Engineer: The target is the ECF RNA polymerase sigma-E factor from Planctomycetia, possibly a single domain of it: MLIPDAKLVEAARGGDLASFGLLYERHYRMAVGIARCRLNDPHLAEDAAQEAFAIACRTIHALRDPRRFAEWLGTICRRAASRLDADRPPHEPLDEAPEGADDPGLRTLRLQVREALQSLDETAREVVVLRHFSGLSYEEIGRALGLSAQSVHGHLQRARGKLARALDPHDPSGAGARS

The starting design is a 76-residue minibinder: SERFAKTLPLIYLAVFALAIEPMNKEEGKKKAEEKAEVFREDLEIAGEFTEEEIDEYVEEFKEKQLELVEINDKSR

Predicted complex (target, then binder):
């Protein structure tokens, strides 16, 4: 049985850095996922997640309800990612993939996924990313976003429909009608 | 049910392709096992498939994931 977030938060408030370390390990995938919703660069998303944990550590006394650590961290992650996105150099031409090294089909797929994810509202995008990218359970997503597991399921089902249409080469009649 | 079984792996494979971008082949293979289990879970949650159908869909999904891992590794 896992130690509840609330107990780890209370211990961390008392200076127990090992307890904060457990919160870090438990919630790292969620933090990166939220950052990835806003940042295309996977390394920058990890930087945003690490910055969010640094802020959370310094400001853990500001969390009013220790049971809501995941949701609170998520808020910090969104702001850190937005800040890093705004501070990003205007252009990174060096990330023009090495010529002939990238598979054109894979590059196209990645662009399509990024565009499809951006077409979703923020909640739907986070649910999709946390489920499919970060691998969180519906309950874990619910804690991170302040939603019931049933609500997460509903958001996910609707968002999947939109994504399937956006990504399906045989789009007009709806997914799965063809063999 | 076949429609769901076709559209769900499309989403999972698309996100998988993005997720493994920074990974080497060995890391990508580990990630593929994790994502295959999430895919199986979602097929089970749907409640529309026999165990045999789920096994078949998951096996096909794994094969496509490994193709993406190889392509990604060669592109690094």
């Amino acid at each position: 049985m896992l130690i509840p977030d609330a107990k780890l938060v209370e211990a961390a408030r008392g200076g127990d850095l090992a307890s904060f370390g457990l919160l870090y390990e438990r919630h790292y995938r969620m933090a990166v996922g939220i950052a990835r919703c806003r940042l295309n660069d996977p390394h920058l998303a990890e930087d945003a997640a690490q910055e969010a944990f640094a802020i959370a550590c310094r400001t853990i006394h500001a969390l009013r309800d220790p049971r809501r650590f995941a949701e609170w961290l998520g808020t910090i992650c969104r702001r850190a990612a937005s800040r890093l996105d705004a501070d990003r150099p205007p252009h990174e031409p060096l990330d023009e993939a090495p010529e002939g090294a990238d598979d054109p089909g894979l590059r196209t797929l990645r662009l399509q996924v990024r565009e499809a994810l951006q077409s979703l509202d923020e909640t739907a995008r986070e649910v999709v990313v946390l489920r499919h990218f970060s691998g969180l359970s519906y309950e874990e997503i619910g804690r991170a976003l302040g939603l019931s597991a049933q609500s997460v399921h509903g958001h996910l089902q609707r968002a999947r429909g939109k994504l399937a249409r956006a990504l399906d080469p045989h789009d007009p009649s709806g997914a799965g009608a063809r063999s | 049910s076949e429609r769901f079984a076709k559209t769900l792996p499309l989403i999972y494979l698309a996100v998988f392709a993005l997720a493994i971008e920074p990974m080497n082949k060995e890391e990508g293979k580990k990630k593929a096992e994790e994502k295959a289990e999430v895919f199986r879970e979602d097929l089970e949650i749907a409640g529309e498939f026999t165990e045999e159908e789920i096994d078949e869909y998951v096996e096909e999904f794994k094969e496509k994931q490994l193709e993406l891992v190889e392509i990604n590794d060669k592109s690094r």

What is the site like?

Analyst: It is mostly helical. The target offers nonpolar side chains such as Leu106, Val113 and Phe133, alongside His132, Tyr138 and arginines 110, 114, 131 and 160. The binder meets them with three helices. All structures here, and all verdicts on whether a mutation strengthens, weakens or maintains binding, come from computation rather than measurement.

Engineer: What happens when the binder's aspartate 42 goes to tyrosine?

Analyst: Predicted affinity falls sharply. From helix 2, Asp42 forms salt bridges with the target's Arg131 and Arg160 and a hydrogen bond with its Tyr138. The variant has no reliable pose, but tyrosine removes the negative charge and adds a bulky ring, and either could be responsible.

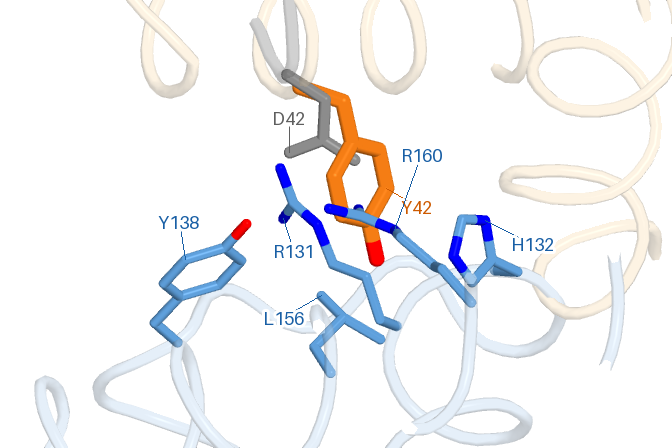
Aspartate 42 to tyrosine, overlaid on the earlier pose near Arg131, Tyr138 and Arg160, with the old side chain gray, the new one orange and target residues blue. In every panel, a dashed line is a polar contact in that particular model; the discussion ignores those that don't recur across predictions.

Engineer: And threonine 7 to leucine, in helix 1?

Analyst: The score is about level with the starting design's. Thr7 rests against the target's Ala164, which leucine only grazes, and binder Ala17 loses contact with target Leu109. The added hydrophobic bulk seems to find nothing to fill.

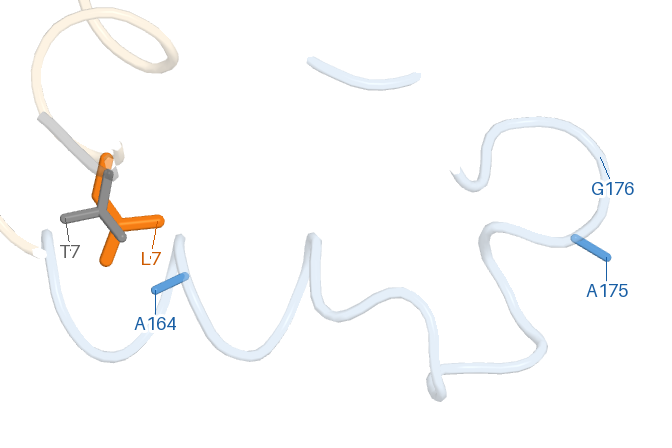
Threonine 7 to leucine, with the target's Ala164, Ala175 and Gly176.

Engineer: What about glutamate 41 to alanine?

Analyst: That variant is inferior by the score. Glu41, in helix 2, makes a salt bridge with the target's Arg131. Alanine's placement is uncertain, but a methyl group cannot pair with arginine, which likely explains the cost.

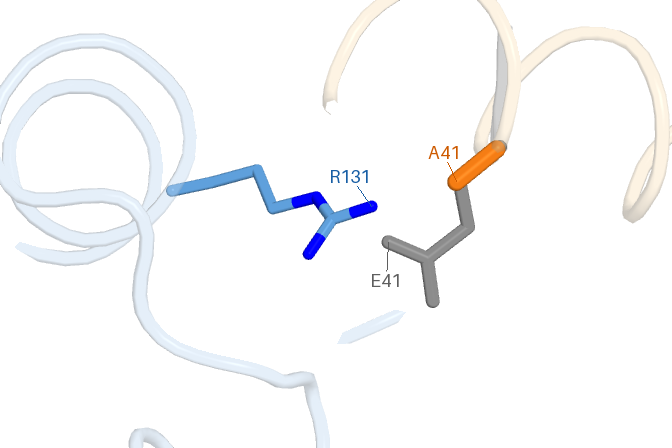
Glutamate 41 to alanine, with the target's Arg131.

Engineer: How does alanine 19 to histidine fare?

Analyst: Predicted affinity falls a long way. Ala19, in helix 1, lies against the target's Phe133. No dependable pose emerges for histidine, so I can only infer that its ring is too large for the space.

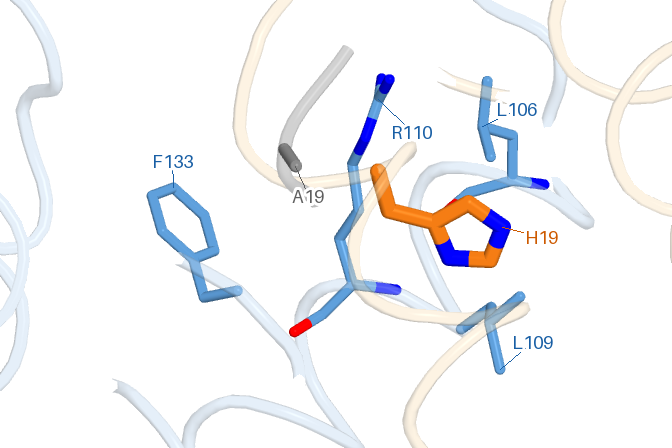
Alanine 19 to histidine, overlaid on the earlier pose near the target's Arg110 and Phe133.

Engineer: What does aspartate 42 to asparagine do?

Analyst: It is far inferior to the starting design by the score, and its pose is unresolved. Asparagine is close to aspartate in size and can still hydrogen bond, but it is neutral. Together with the tyrosine variant, this suggests that the charge facing the target's Arg131 and Arg160 is what matters.

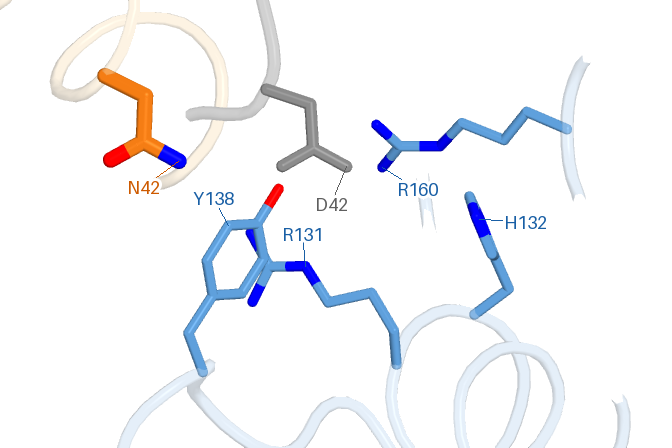
Aspartate 42 to asparagine, overlaid on the earlier pose near the target's Arg131, Tyr138 and Arg160.

Engineer: And valine 15 to leucine?

Analyst: Predicted affinity rises, making this variant the running best. Val15, in helix 1, contacts the target's His132 and Phe133. Leucine keeps both and also reaches its Leu117 and Val128, apparently filling a hydrophobic pocket more completely. Next door, binder Ala14 trades target Val113 for Leu109.

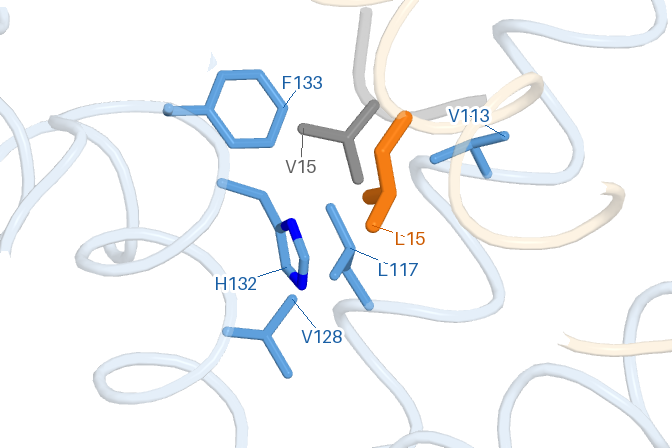
Valine 15 to leucine, among the target's Leu117, Val128, His132 and Phe133.

Engineer: With Leu15 in place, what comes of asparagine 72 to aspartate?

Analyst: The variant is inferior to the running best by the score. Asn72, in helix 3, hydrogen bonds to the target's Arg110. Aspartate makes a salt bridge there and touches target Leu106, while binder Thr7 loses target Ala164. These contacts don't readily explain the drop, though stripping water from a charge beside a leucine may be costly.

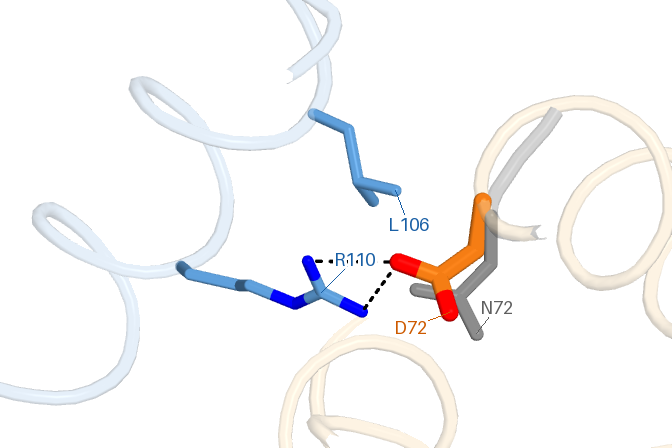
Asparagine 72 to aspartate, with the target's Leu106 and Arg110.

Engineer: What about glutamate 41 to aspartate?

Analyst: Predicted affinity holds steady. The shorter acid keeps the salt bridge to the target's Arg131. Given the alanine result, charge appears to count for more than length here. The running best retains Glu41.

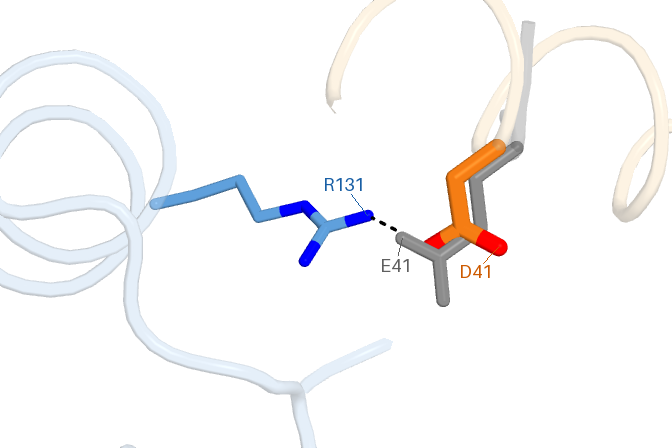
Glutamate 41 to aspartate, with the target's Arg131.

Engineer: And asparagine 72 to tryptophan?

Analyst: Predicted affinity falls steeply, and no trustworthy pose is found. A large indole probably cannot reproduce the amide's hydrogen bond to the target's Arg110. With aspartate also losing, the position seems to suit a compact, neutral, polar side chain.

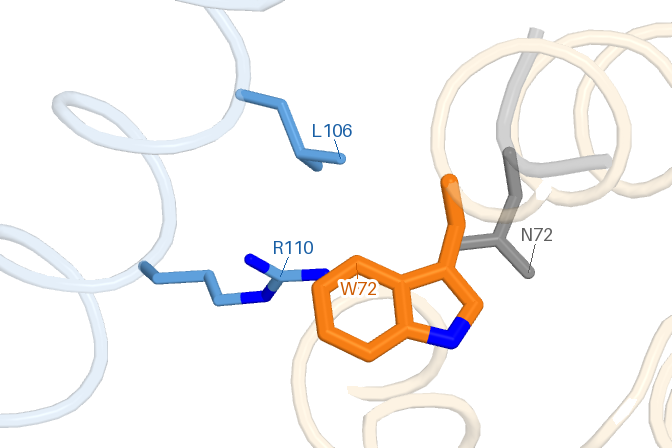
Asparagine 72 to tryptophan, with the target's Leu106 and Arg110.

Engineer: How about leucine 68 to alanine, also in helix 3?

Analyst: By the score it is far inferior. Leu68 only brushes the target's Leu106, too little to explain such a loss, and the variant cannot be placed with confidence. Leucine may instead support the binder's own helical packing.

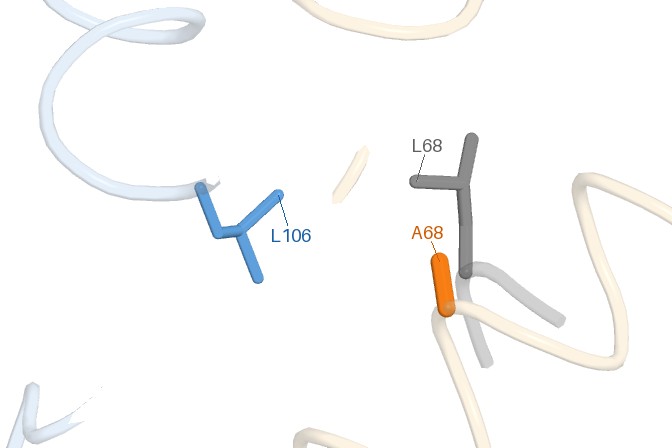
Leucine 68 to alanine, overlaid on the earlier pose beside the target's Leu106.

Engineer: What does lysine 35 to leucine do?

Analyst: Predicted affinity rises substantially, and this variant, carrying Leu15 and Leu35, becomes the running best. Before the mutation, Lys35 in helix 2 leans on the target's His132 and hydrogen bonds to its backbone. Leucine keeps only the packing, so the contacts alone don't account for the gain. Plausibly a nonpolar side chain is easier to bury, and removing a positive charge helps near an arginine-rich surface.

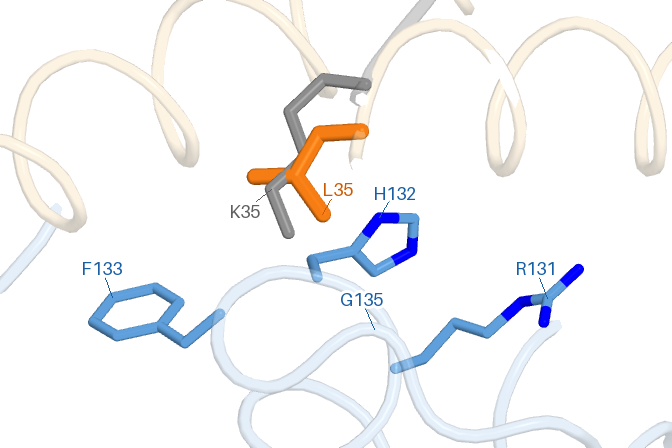
Lysine 35 to leucine, with the target's Arg131, His132 and Phe133.

Engineer: On that design, what about leucine 18 to threonine?

Analyst: The score barely moves, so Leu18 stays. In helix 1, it packs against the target's Arg110, Val113, Arg114 and Phe133. Threonine keeps Val113, Phe133 and a backbone hydrogen bond to target Arg36, but lets go of Arg110 and Arg114, while binder Ile71 loses target Leu106. Those lost contacts seem dispensable.

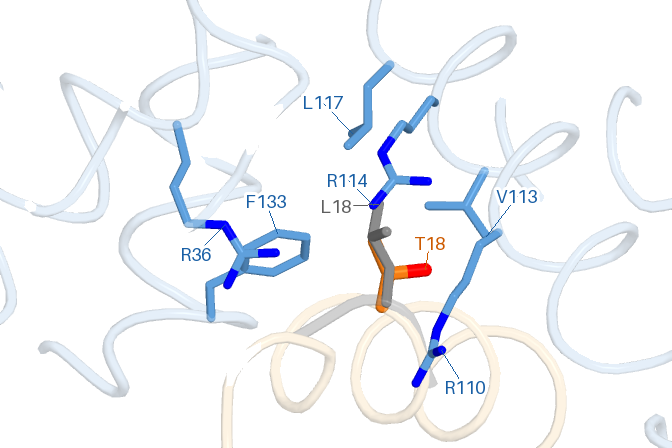
Leucine 18 to threonine, with the target's Arg36, Arg110, Val113, Arg114 and Phe133.

Engineer: And glutamate 34 to serine, in helix 2?

Analyst: Predicted affinity is essentially unchanged. Glu34 just skims the target's Arg29, and serine has no lasting contact with the target. An acid this peripheral probably contributes little, and the mutation is not kept.

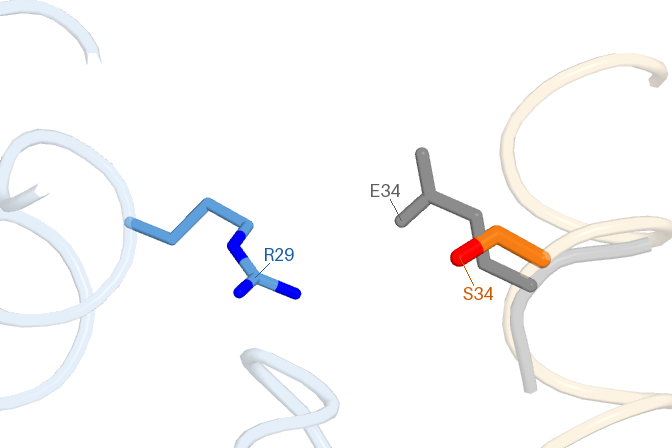
Glutamate 34 to serine, with the target's Arg29.

Engineer: What happens with glutamate 21 to serine?

Analyst: It roughly ties the running best by the score and is not adopted. Glu21, in helix 1, packs against the target's Arg110 and forms a salt bridge with its Arg114. Serine gives up the bridge, keeps Arg110 and touches target Glu99. Binder Leu15 and Ser75 also pick up target Leu163 and Gly100, respectively. Either these contacts compensate or the bridge is worth little.

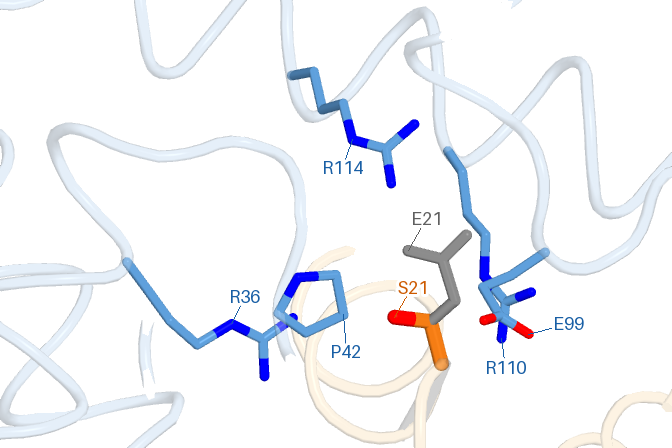
Glutamate 21 to serine, with the target's Glu99, Arg110 and Arg114.

Engineer: How does alanine 19 to serine compare?

Analyst: Predicted affinity stays about where it is, and Ala19 remains. Serine still sits against the target's Phe133, although the backbone hydrogen bond to target Arg36 disappears. Set beside histidine, it suggests that small size is the main requirement.

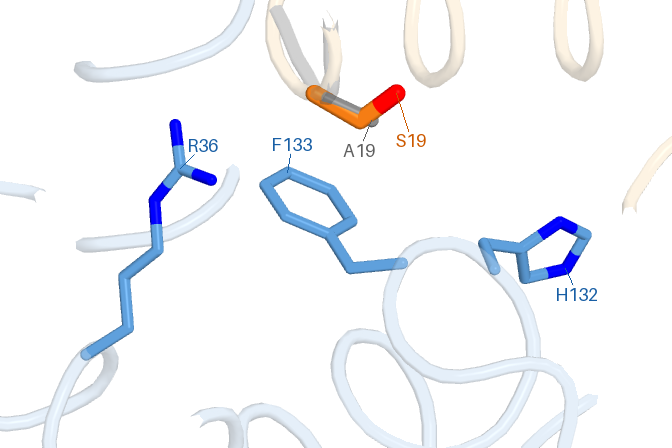
Alanine 19 to serine, with the target's Arg36, His132 and Phe133.

Engineer: And proline 22 to glutamine?

Analyst: The two score about equally. Pro22, in the loop after helix 1, touches the target's Pro42. Glutamine preserves that and adds packing and a hydrogen bond with target His43, while binder Leu15 gains target Leu163. A loop hydrogen bond may gain little over bonding with water, and proline stays.

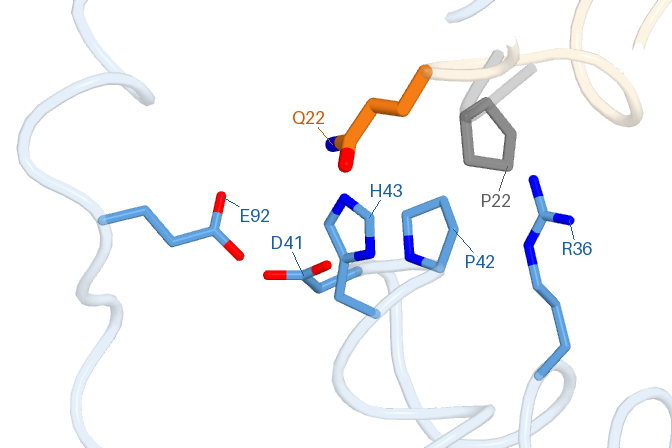
Proline 22 to glutamine, with the target's Pro42 and His43.

Engineer: Which design is best overall?

Analyst: The one combining valine 15 to leucine and lysine 35 to leucine. It is far superior to the start by the score, with a confidently predicted interface. Its sequence is: SERFAKTLPLIYLALFALAIEPMNKEEGKKKAEELAEVFREDLEIAGEFTEEEIDEYVEEFKEKQLELVEINDKSR

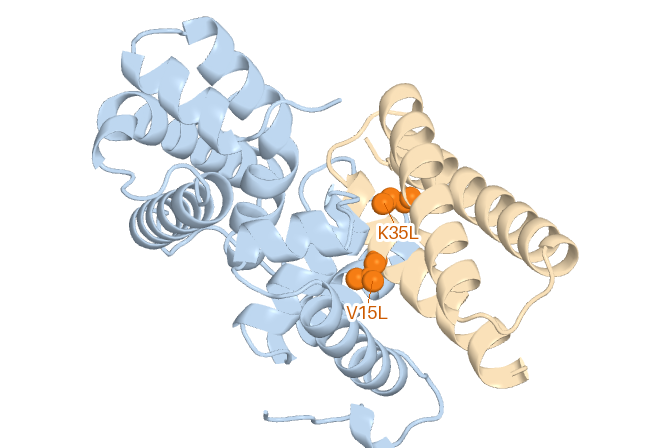
The final complex, with the target pale blue, the binder pale orange and the side chains that differ from the start as orange spheres.

Engineer: So what does this target want from a binder?

Analyst: The predictions favor hydrophobic packing around the target's His132 and Phe133, flanked by well-placed acids. On the binder, that means leucine at 15 to reach target Leu117 and Val128, and leucine rather than lysine at 35. It also means aspartate at 42 for target Arg131, Arg160 and Tyr138, and either acid at 41 for Arg131.

They also favor a small residue at binder position 19, neutral asparagine at 72 facing target Arg110, and leucine at 68, perhaps for the fold. Positions 7, 18, 21, 22 and 34 tolerate the substitutions tried, without clear gain. The changes they disfavor are neutralizing 41 or 42, putting large rings at 19 or 72, and trimming 68 to alanine. A new salt bridge is no guarantee of higher predicted affinity either, as aspartate at 72 shows.